# Designing a minibinder for a Caenorhabditis PAZ domain-containing protein

A phenylalanine on a strand marks this site on a PAZ domain-containing protein from Caenorhabditis, with leucines and several acidic residues around it. The binder is a helical minibinder of 64 residues.

Target sequence: MSLRDHLRLYHGNWMRKTDELNNLFYSRPPVTFTVYPEEEEVTGRPGILEEYIWNVRTKDPETGEMIRLTEYFRVKYGYKIKHNDEFPIFLDDNTSVLYPPEVLYVHDLGPHDHEFPNPFTIVV

Starting binder: QRPLTFPELLVNRTIEIAEQTDDPASPRRQLRFLKRLLRDNGDALSPEFREFVREFVARAEAAQ

The two are predicted to dock like this:
Amino acid sequence: MSLRDHLRLYHGNWMRKTDELNNLFYSRPPVTFTVYPEEEEVTGRPGILEEYIWNVRTKDPETGEMIRLTEYFRVKYGYKIKHNDEFPIFLDDNTSVLYPPEVLYVHDLGPHDHEFPNPFTIVV
Amino acid sequence: QRPLTFPELLVNRTIEIAEQTDDPASPRRQLRFLKRLLRDNGDALSPEFREFVREFVARAEAAQ
């Protein structure tokens, strides 16, 4: 289940309550995500940045330059972001790199876990 | 320099968006966000960082 799916399932109109969610995320331990399509693992406290995905830039790790987030996913991964009218996510360990919520999969959440009161279960 | 707090990281990213965007509506959204953060969570910023944000907001409003 992606972070996007968790936000919609447990928080509804999550883009209207970004302050509340950012405070929640910061109060909790770091979360490990799998980033699709390359299945890279990243770990950090997520933060929601209040600007649309189609309108933000991310750091290209190869050049160090800021590139449009949609262009980065298209060029590097051949992936068209499906929900570019939503807000991107940063992790507190490297805030220059942004992710659409649809590509972040919570490492410890299985597709069959529907009694999940907190979408960011701590991995031991 | 000391590590930034999470609200301070969020402010830095917001300012970068406002400075880098081609969308003429984006700077106004980001300015509204920064004013809300100062009002509601300003004490989560260091005094130096809060003053920087206040000056940025004032400059941005004067340029309107």

All structures and outcomes here come from computation, not experiment.

The binder's first helix lies across that phenylalanine, the target's Phe90, while its second faces the target's Asp19, Glu50 and Glu51. Every substitution is in the binder, and each trial builds on the incumbent, the best design so far.

## Trial 1

Following p.Leu10Tyr + p.Ile17Trp + p.Asp22Trp, the complex is predicted to be less stable. In the incumbent, Leu10 rests on the target's Phe90, Ile17 touches its Leu49 and Glu51, and Asp22 pairs with its Arg68. The variant has no reliable placement. Aromatic bulk may crowd the first helix, and tryptophan cannot keep the salt bridge.

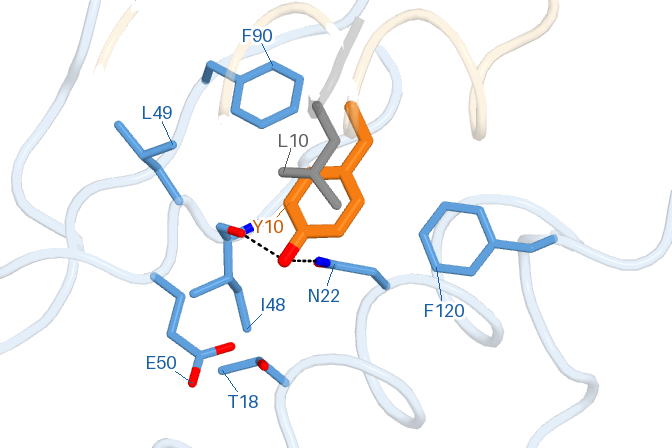
p.Leu10Tyr near target Asn22, Leu49 and Phe90, with the old side chain gray, the new one orange and target residues blue. In every panel, a dashed line is a polar contact in that particular model; only those that persist from model to model count as bonds in the text.

## Trial 2

The p.Leu9Ala + p.Leu10Lys + p.Gln30Arg variant's predicted binding underperforms the incumbent's, and its position is uncertain. Alanine probably cannot fill Leu9's place against the target's Asp92 and Thr95, while lysine brings charge to a hydrophobic contact. Arginine may also be too long to reproduce Gln30's hydrogen bonds to the target's Glu50 backbone and Glu51.

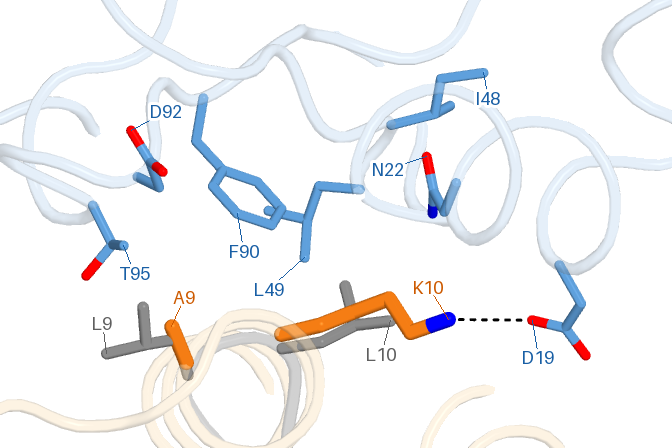
p.Leu9Ala and p.Leu10Lys with target Phe90, Asp92 and Thr95.

## Trial 3

Given p.Arg29Asn + p.Arg36Tyr, the variant is expected to fall short of the incumbent in binding. Arg29 forms a salt bridge with the target's Glu51 and touches its Tyr52, while Arg36 bridges its Asp19 and Glu50. Both replacements are neutral, so charge pairing along this acidic stretch plausibly suffers, though no dependable structure confirms it.

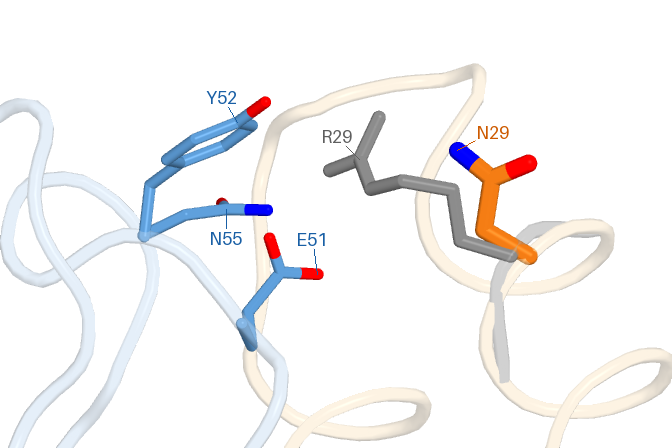
p.Arg29Asn, laid onto the earlier design's pose, with target Glu51, Tyr52 and Asn55.

## Trial 4

With p.Arg13Ala + p.Ile17Lys in place, predicted binding is weaker than the incumbent's. Arg13 lies against the target's Leu49, Thr95 and Leu98 and hydrogen-bonds to the backbone of its Arg57 and Thr95. Alanine offers neither that reach nor those donors, and Lys17 puts charge where isoleucine meets the target's Leu49. Either could explain why the variant finds no clear binding mode.

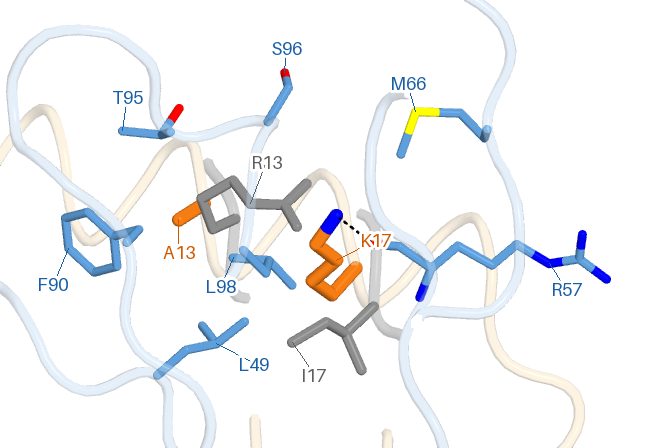
p.Arg13Ala and p.Ile17Lys with target Leu49, Arg57, Thr95 and Leu98.

## Trial 5

For p.Leu9Tyr + p.Arg36His, the prediction is impaired binding. The new contacts are unresolved. A rigid ring may fit poorly where Leu9 meets the target's Asp92 and Thr95, and histidine, short and mostly neutral, is unlikely to retain Arg36's salt bridges.

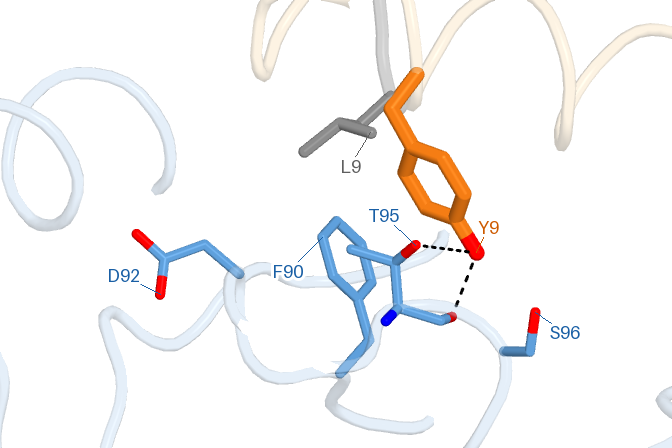
p.Leu9Tyr with target Phe90, Asp92 and Thr95.

## Trial 6

Following p.Asp23Asn + p.Arg36Leu, the modelled complex is less stable, and its arrangement is doubtful. Asparagine could in principle preserve Asp23's hydrogen bond to the target's Asn55, whereas leucine cannot pair with acids. Position 36 is therefore the likelier cause, although it is not isolated.

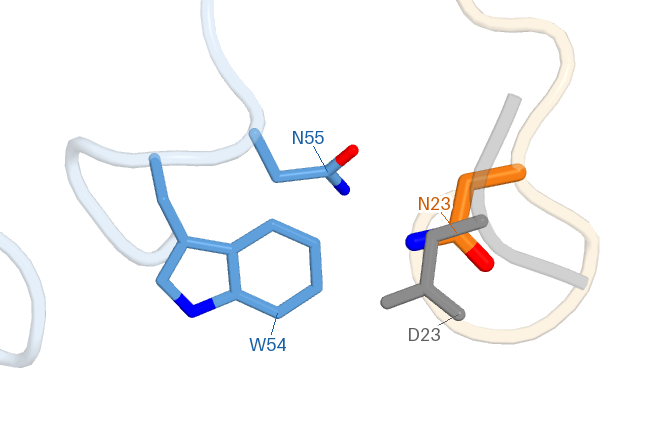
p.Asp23Asn with target Trp54 and Asn55.

## Trial 7

In predicted binding, the p.Ser26Arg + p.Gln30Phe variant underperforms the incumbent. Ser26 and Gln30 both hydrogen-bond to the target's Glu51. Phenylalanine cannot do so, and arginine, despite its complementary charge, may be too large for serine's place. The variant's placement is too uncertain to tell.

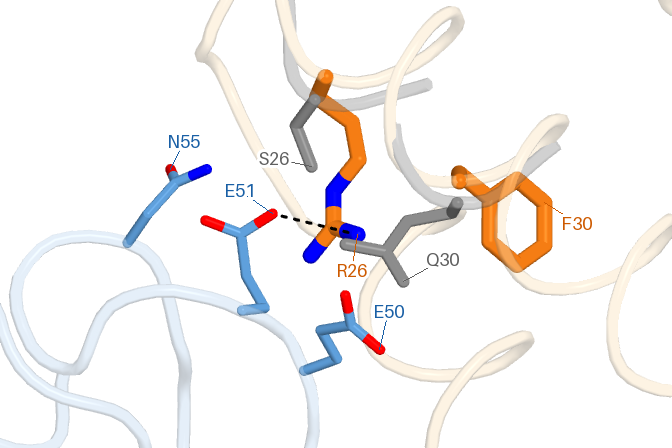
p.Ser26Arg and p.Gln30Phe with target Glu50, Glu51 and Asn55.

## Trial 8

Given p.Phe6Leu + p.Leu9Tyr + p.Asp22His, binding is expected to fall short of the incumbent's. Phe6 nestles among the target's Asn22, Tyr26, Pro46, Gly47, Phe90 and Asp92, a surface that leucine probably covers less fully. Tyrosine again adds bulk at position 9, and His22 removes the charge paired with the target's Arg68. No trustworthy structure separates these effects.

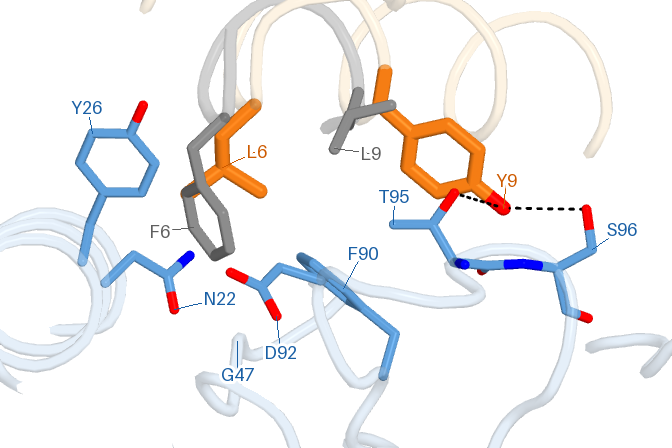
p.Phe6Leu and p.Leu9Tyr with target Tyr26, Gly47, Phe90 and Asp92.

## Trial 9

With p.Arg13Trp + p.Thr21Leu + p.Arg36Lys in place, computed binding is weaker than the incumbent's, with no settled orientation. Tryptophan is unlikely to reproduce Arg13's backbone hydrogen bonds, and leucine lacks the hydroxyl that Thr21 offers the target's Asn55. Lys36 keeps the positive charge, but this combination cannot show whether charge alone suffices there.

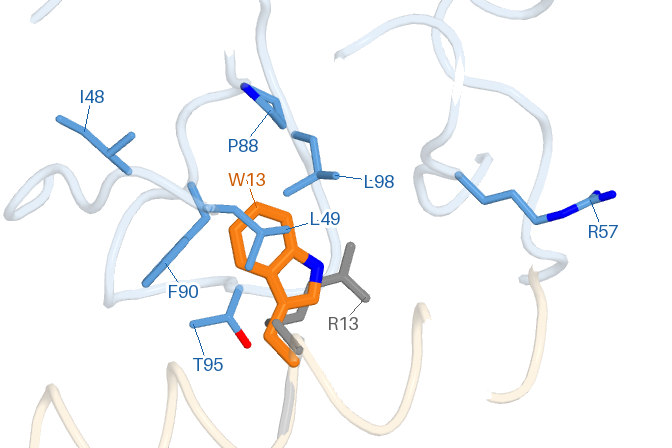
p.Arg13Trp, laid onto the earlier design's pose, with target Leu49, Arg57, Thr95 and Leu98.

## Trial 10

Modelling of p.Leu9Glu + p.Leu10Phe + p.Ile17Val indicates impaired binding. The variant cannot be placed with confidence. Glutamate may be repelled by the target's Asp92, Phe10 may crowd its Phe90, and valine offers less surface to its Leu49. The starting design remains the incumbent.

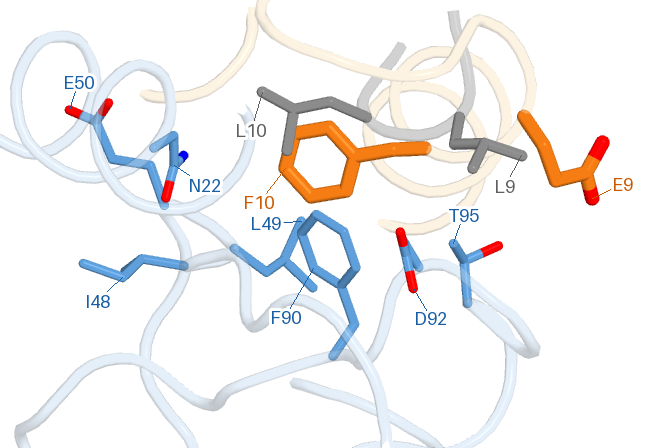
p.Leu9Glu and p.Leu10Phe with target Asn22, Phe90, Asp92 and Thr95.

## Trial 11

Following p.Leu9Lys + p.Asp23Tyr + p.Asp40Asn, the complex is predicted to be far more stable. Lys9 keeps leucine's contacts with the target's Asp92 and Thr95, reaches its Phe90, and hydrogen-bonds to its Asp92 backbone. Tyr23 trades a hydrogen bond to the target's Asn55 for contact with its Trp54. Asp40 sits near the like-charged target Asp19, whereas Asn40 hydrogen-bonds to that residue.

Elsewhere, binder Arg13 gains contact with target Phe90, and binder Arg29 with target Glu50. Relieved repulsion, aromatic packing and the backbone bond could each contribute. All three substitutions carry forward.

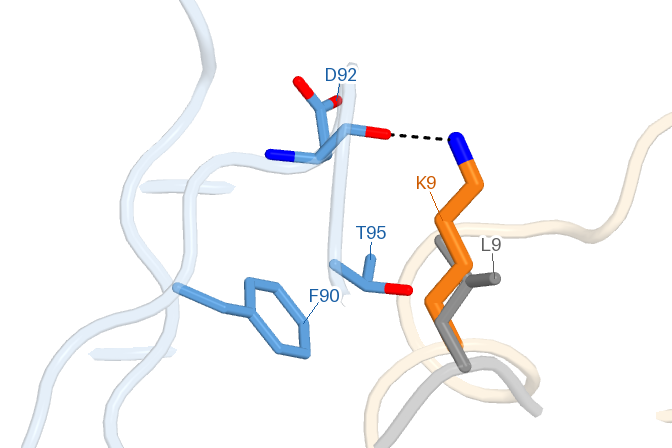
p.Leu9Lys with target Phe90, Asp92 and Thr95.

## Trial 12

The p.Phe6Leu + p.Leu10Phe variant's predicted binding underperforms the new incumbent's by a wide margin. Phe6 and Leu10 both touch the target's Asn22 and Phe90, and exchanging them leaves no convincing placement. Since the composition is unchanged, shape appears to matter more here than overall hydrophobicity.

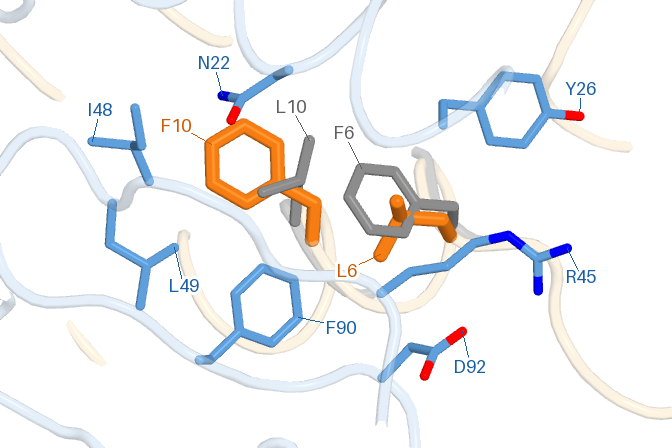
p.Phe6Leu and p.Leu10Phe with target Asn22, Tyr26 and Phe90.

## Trial 13

Given p.Arg29His + p.Arg50Lys, the variant is expected to surpass the incumbent in binding. His29 still touches the target's Tyr52, but loses arginine's hydrogen bond to it and the contact with target Glu50. Binder position 50, in the third helix, has no steady target contact before or after. Binder Phe33 gains contact with target Thr18, yet the contacts do not clearly explain the improvement. Both substitutions are kept.

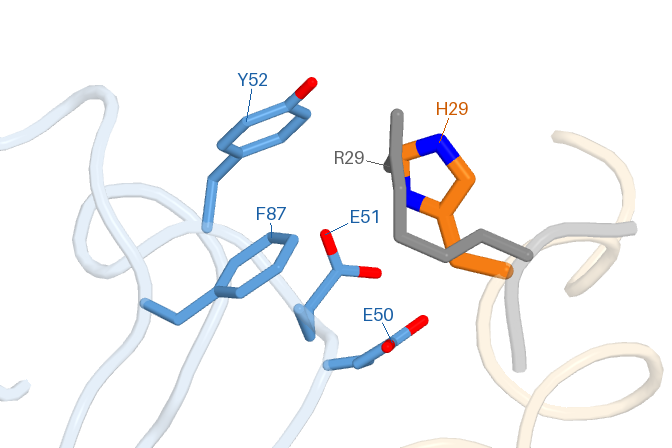
p.Arg29His with target Glu50, Glu51, Tyr52 and Phe87.

## Trial 14

With p.Lys9Arg + p.His29Gln in place, predicted binding is far weaker than the incumbent's. Arg9 retains the backbone bond to the target's Asp92 and the contact with its Thr95, but no longer lies against its Phe90 or Asp92. Gln29 leaves the target's Tyr52 for its Glu50 and Phe87, bonding to the Glu50 backbone. Binder Asn41 also loses its hydrogen bond to target Asn23. These losses may outweigh the new contacts, and neither substitution is kept.

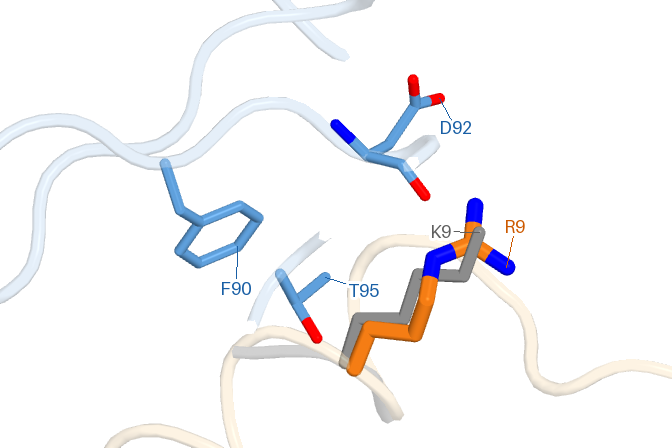
p.Lys9Arg with target Phe90, Asp92 and Thr95.

## Trial 15

For p.His29Arg + p.Leu45Met, the model predicts improved binding. Where histidine touches only the target's Tyr52, the restored arginine also hydrogen-bonds to it and reaches the target's Glu50 and Phe87. Binder position 45, in a loop, has no steady target contact with either side chain. Because both removing and restoring Arg29 accompany gains, the partner substitutions may matter, and neither trial ranks arginine against histidine. This variant becomes the incumbent.

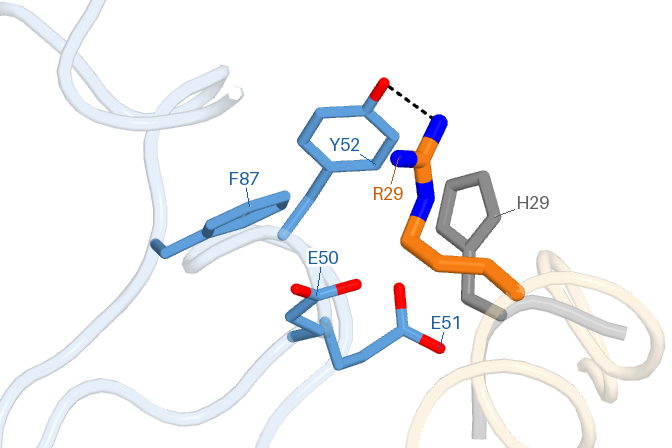
p.His29Arg with target Glu50, Glu51, Tyr52 and Phe87.

## Trial 16

Following p.Asn12Ala + p.Pro27Leu + p.Leu34Ile, the computed complex is more stable. None of these positions steadily touches the target, before or after. Binder Arg29 and Gln30 nevertheless gain hydrogen bonds to the target's Glu50 backbone, and Arg29 regains its salt bridge with target Glu51. Binder Ile17 loses contact with target Val56, and binder Asp22 loses its salt bridges to target Arg57 and Arg68.

Alanine and leucine generally favor helices more than asparagine and proline do, so the gain may arise indirectly through the binder's shape. All three substitutions are kept.

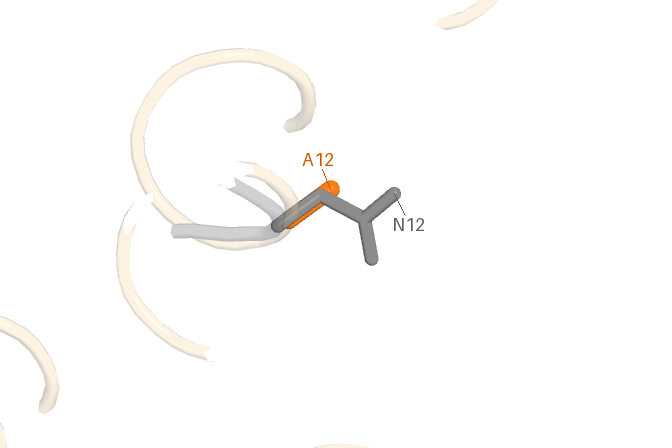
p.Asn12Ala, with no target residue close enough to be drawn.

## The resulting design

The trial 16 variant is the best overall, with a confidently modelled interface and predicted binding far better than the starting design's. It carries p.Leu9Lys + p.Asn12Ala + p.Asp23Tyr + p.Pro27Leu + p.Leu34Ile + p.Asp40Asn + p.Leu45Met + p.Arg50Lys.

Final binder: QRPLTFPEKLVARTIEIAEQTDYPASLRRQLRFIKRLLRNNGDAMSPEFKEFVREFVARAEAAQ

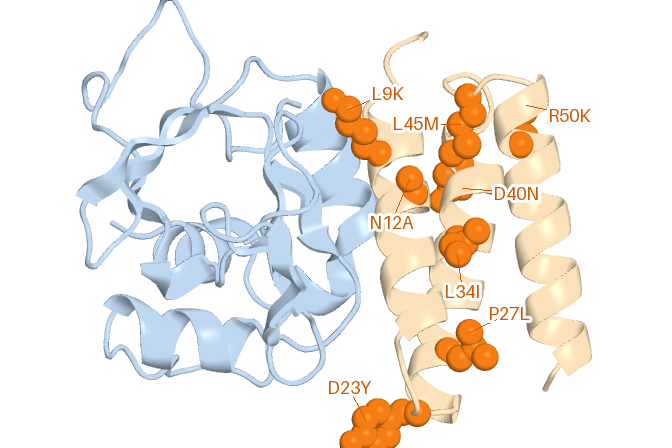
The whole final complex, target pale blue and binder pale orange, with side chains that differ from the start as orange spheres.

## What this target wants

No trial isolates a single substitution, so these preferences are inferences from combinations.

Around the target's Phe90, the predictions favor an aromatic ring at binder position 6 and leucine at 10. Arg13 supplies both a long aliphatic stem and donors for the target backbone, while Ile17 covers the target's Leu49. At binder position 9, lysine is the favored partner for the target's Asp92 and Thr95. Alanine, tyrosine, glutamate and even arginine appear there only in losing variants.

Along the acidic stretch, the predictions favor small, polar Ser26 for the target's Glu51, Gln30 and Phe33 for its Glu50, and Arg36 bridging its Asp19 and Glu50. Binder position 29 accepts arginine or histidine, both of which touch the target's Tyr52. Tyr23 suits the target's Trp54, and neutral Asn40 avoids repelling its Asp19, although their hydrogen bond is absent from the final model.

The predictions argue against aromatic bulk at binder positions 10, 13 and 17, against shrinking Phe6 or replacing Arg36, and against acidic side chains beside the target's Asp19 or Asp92.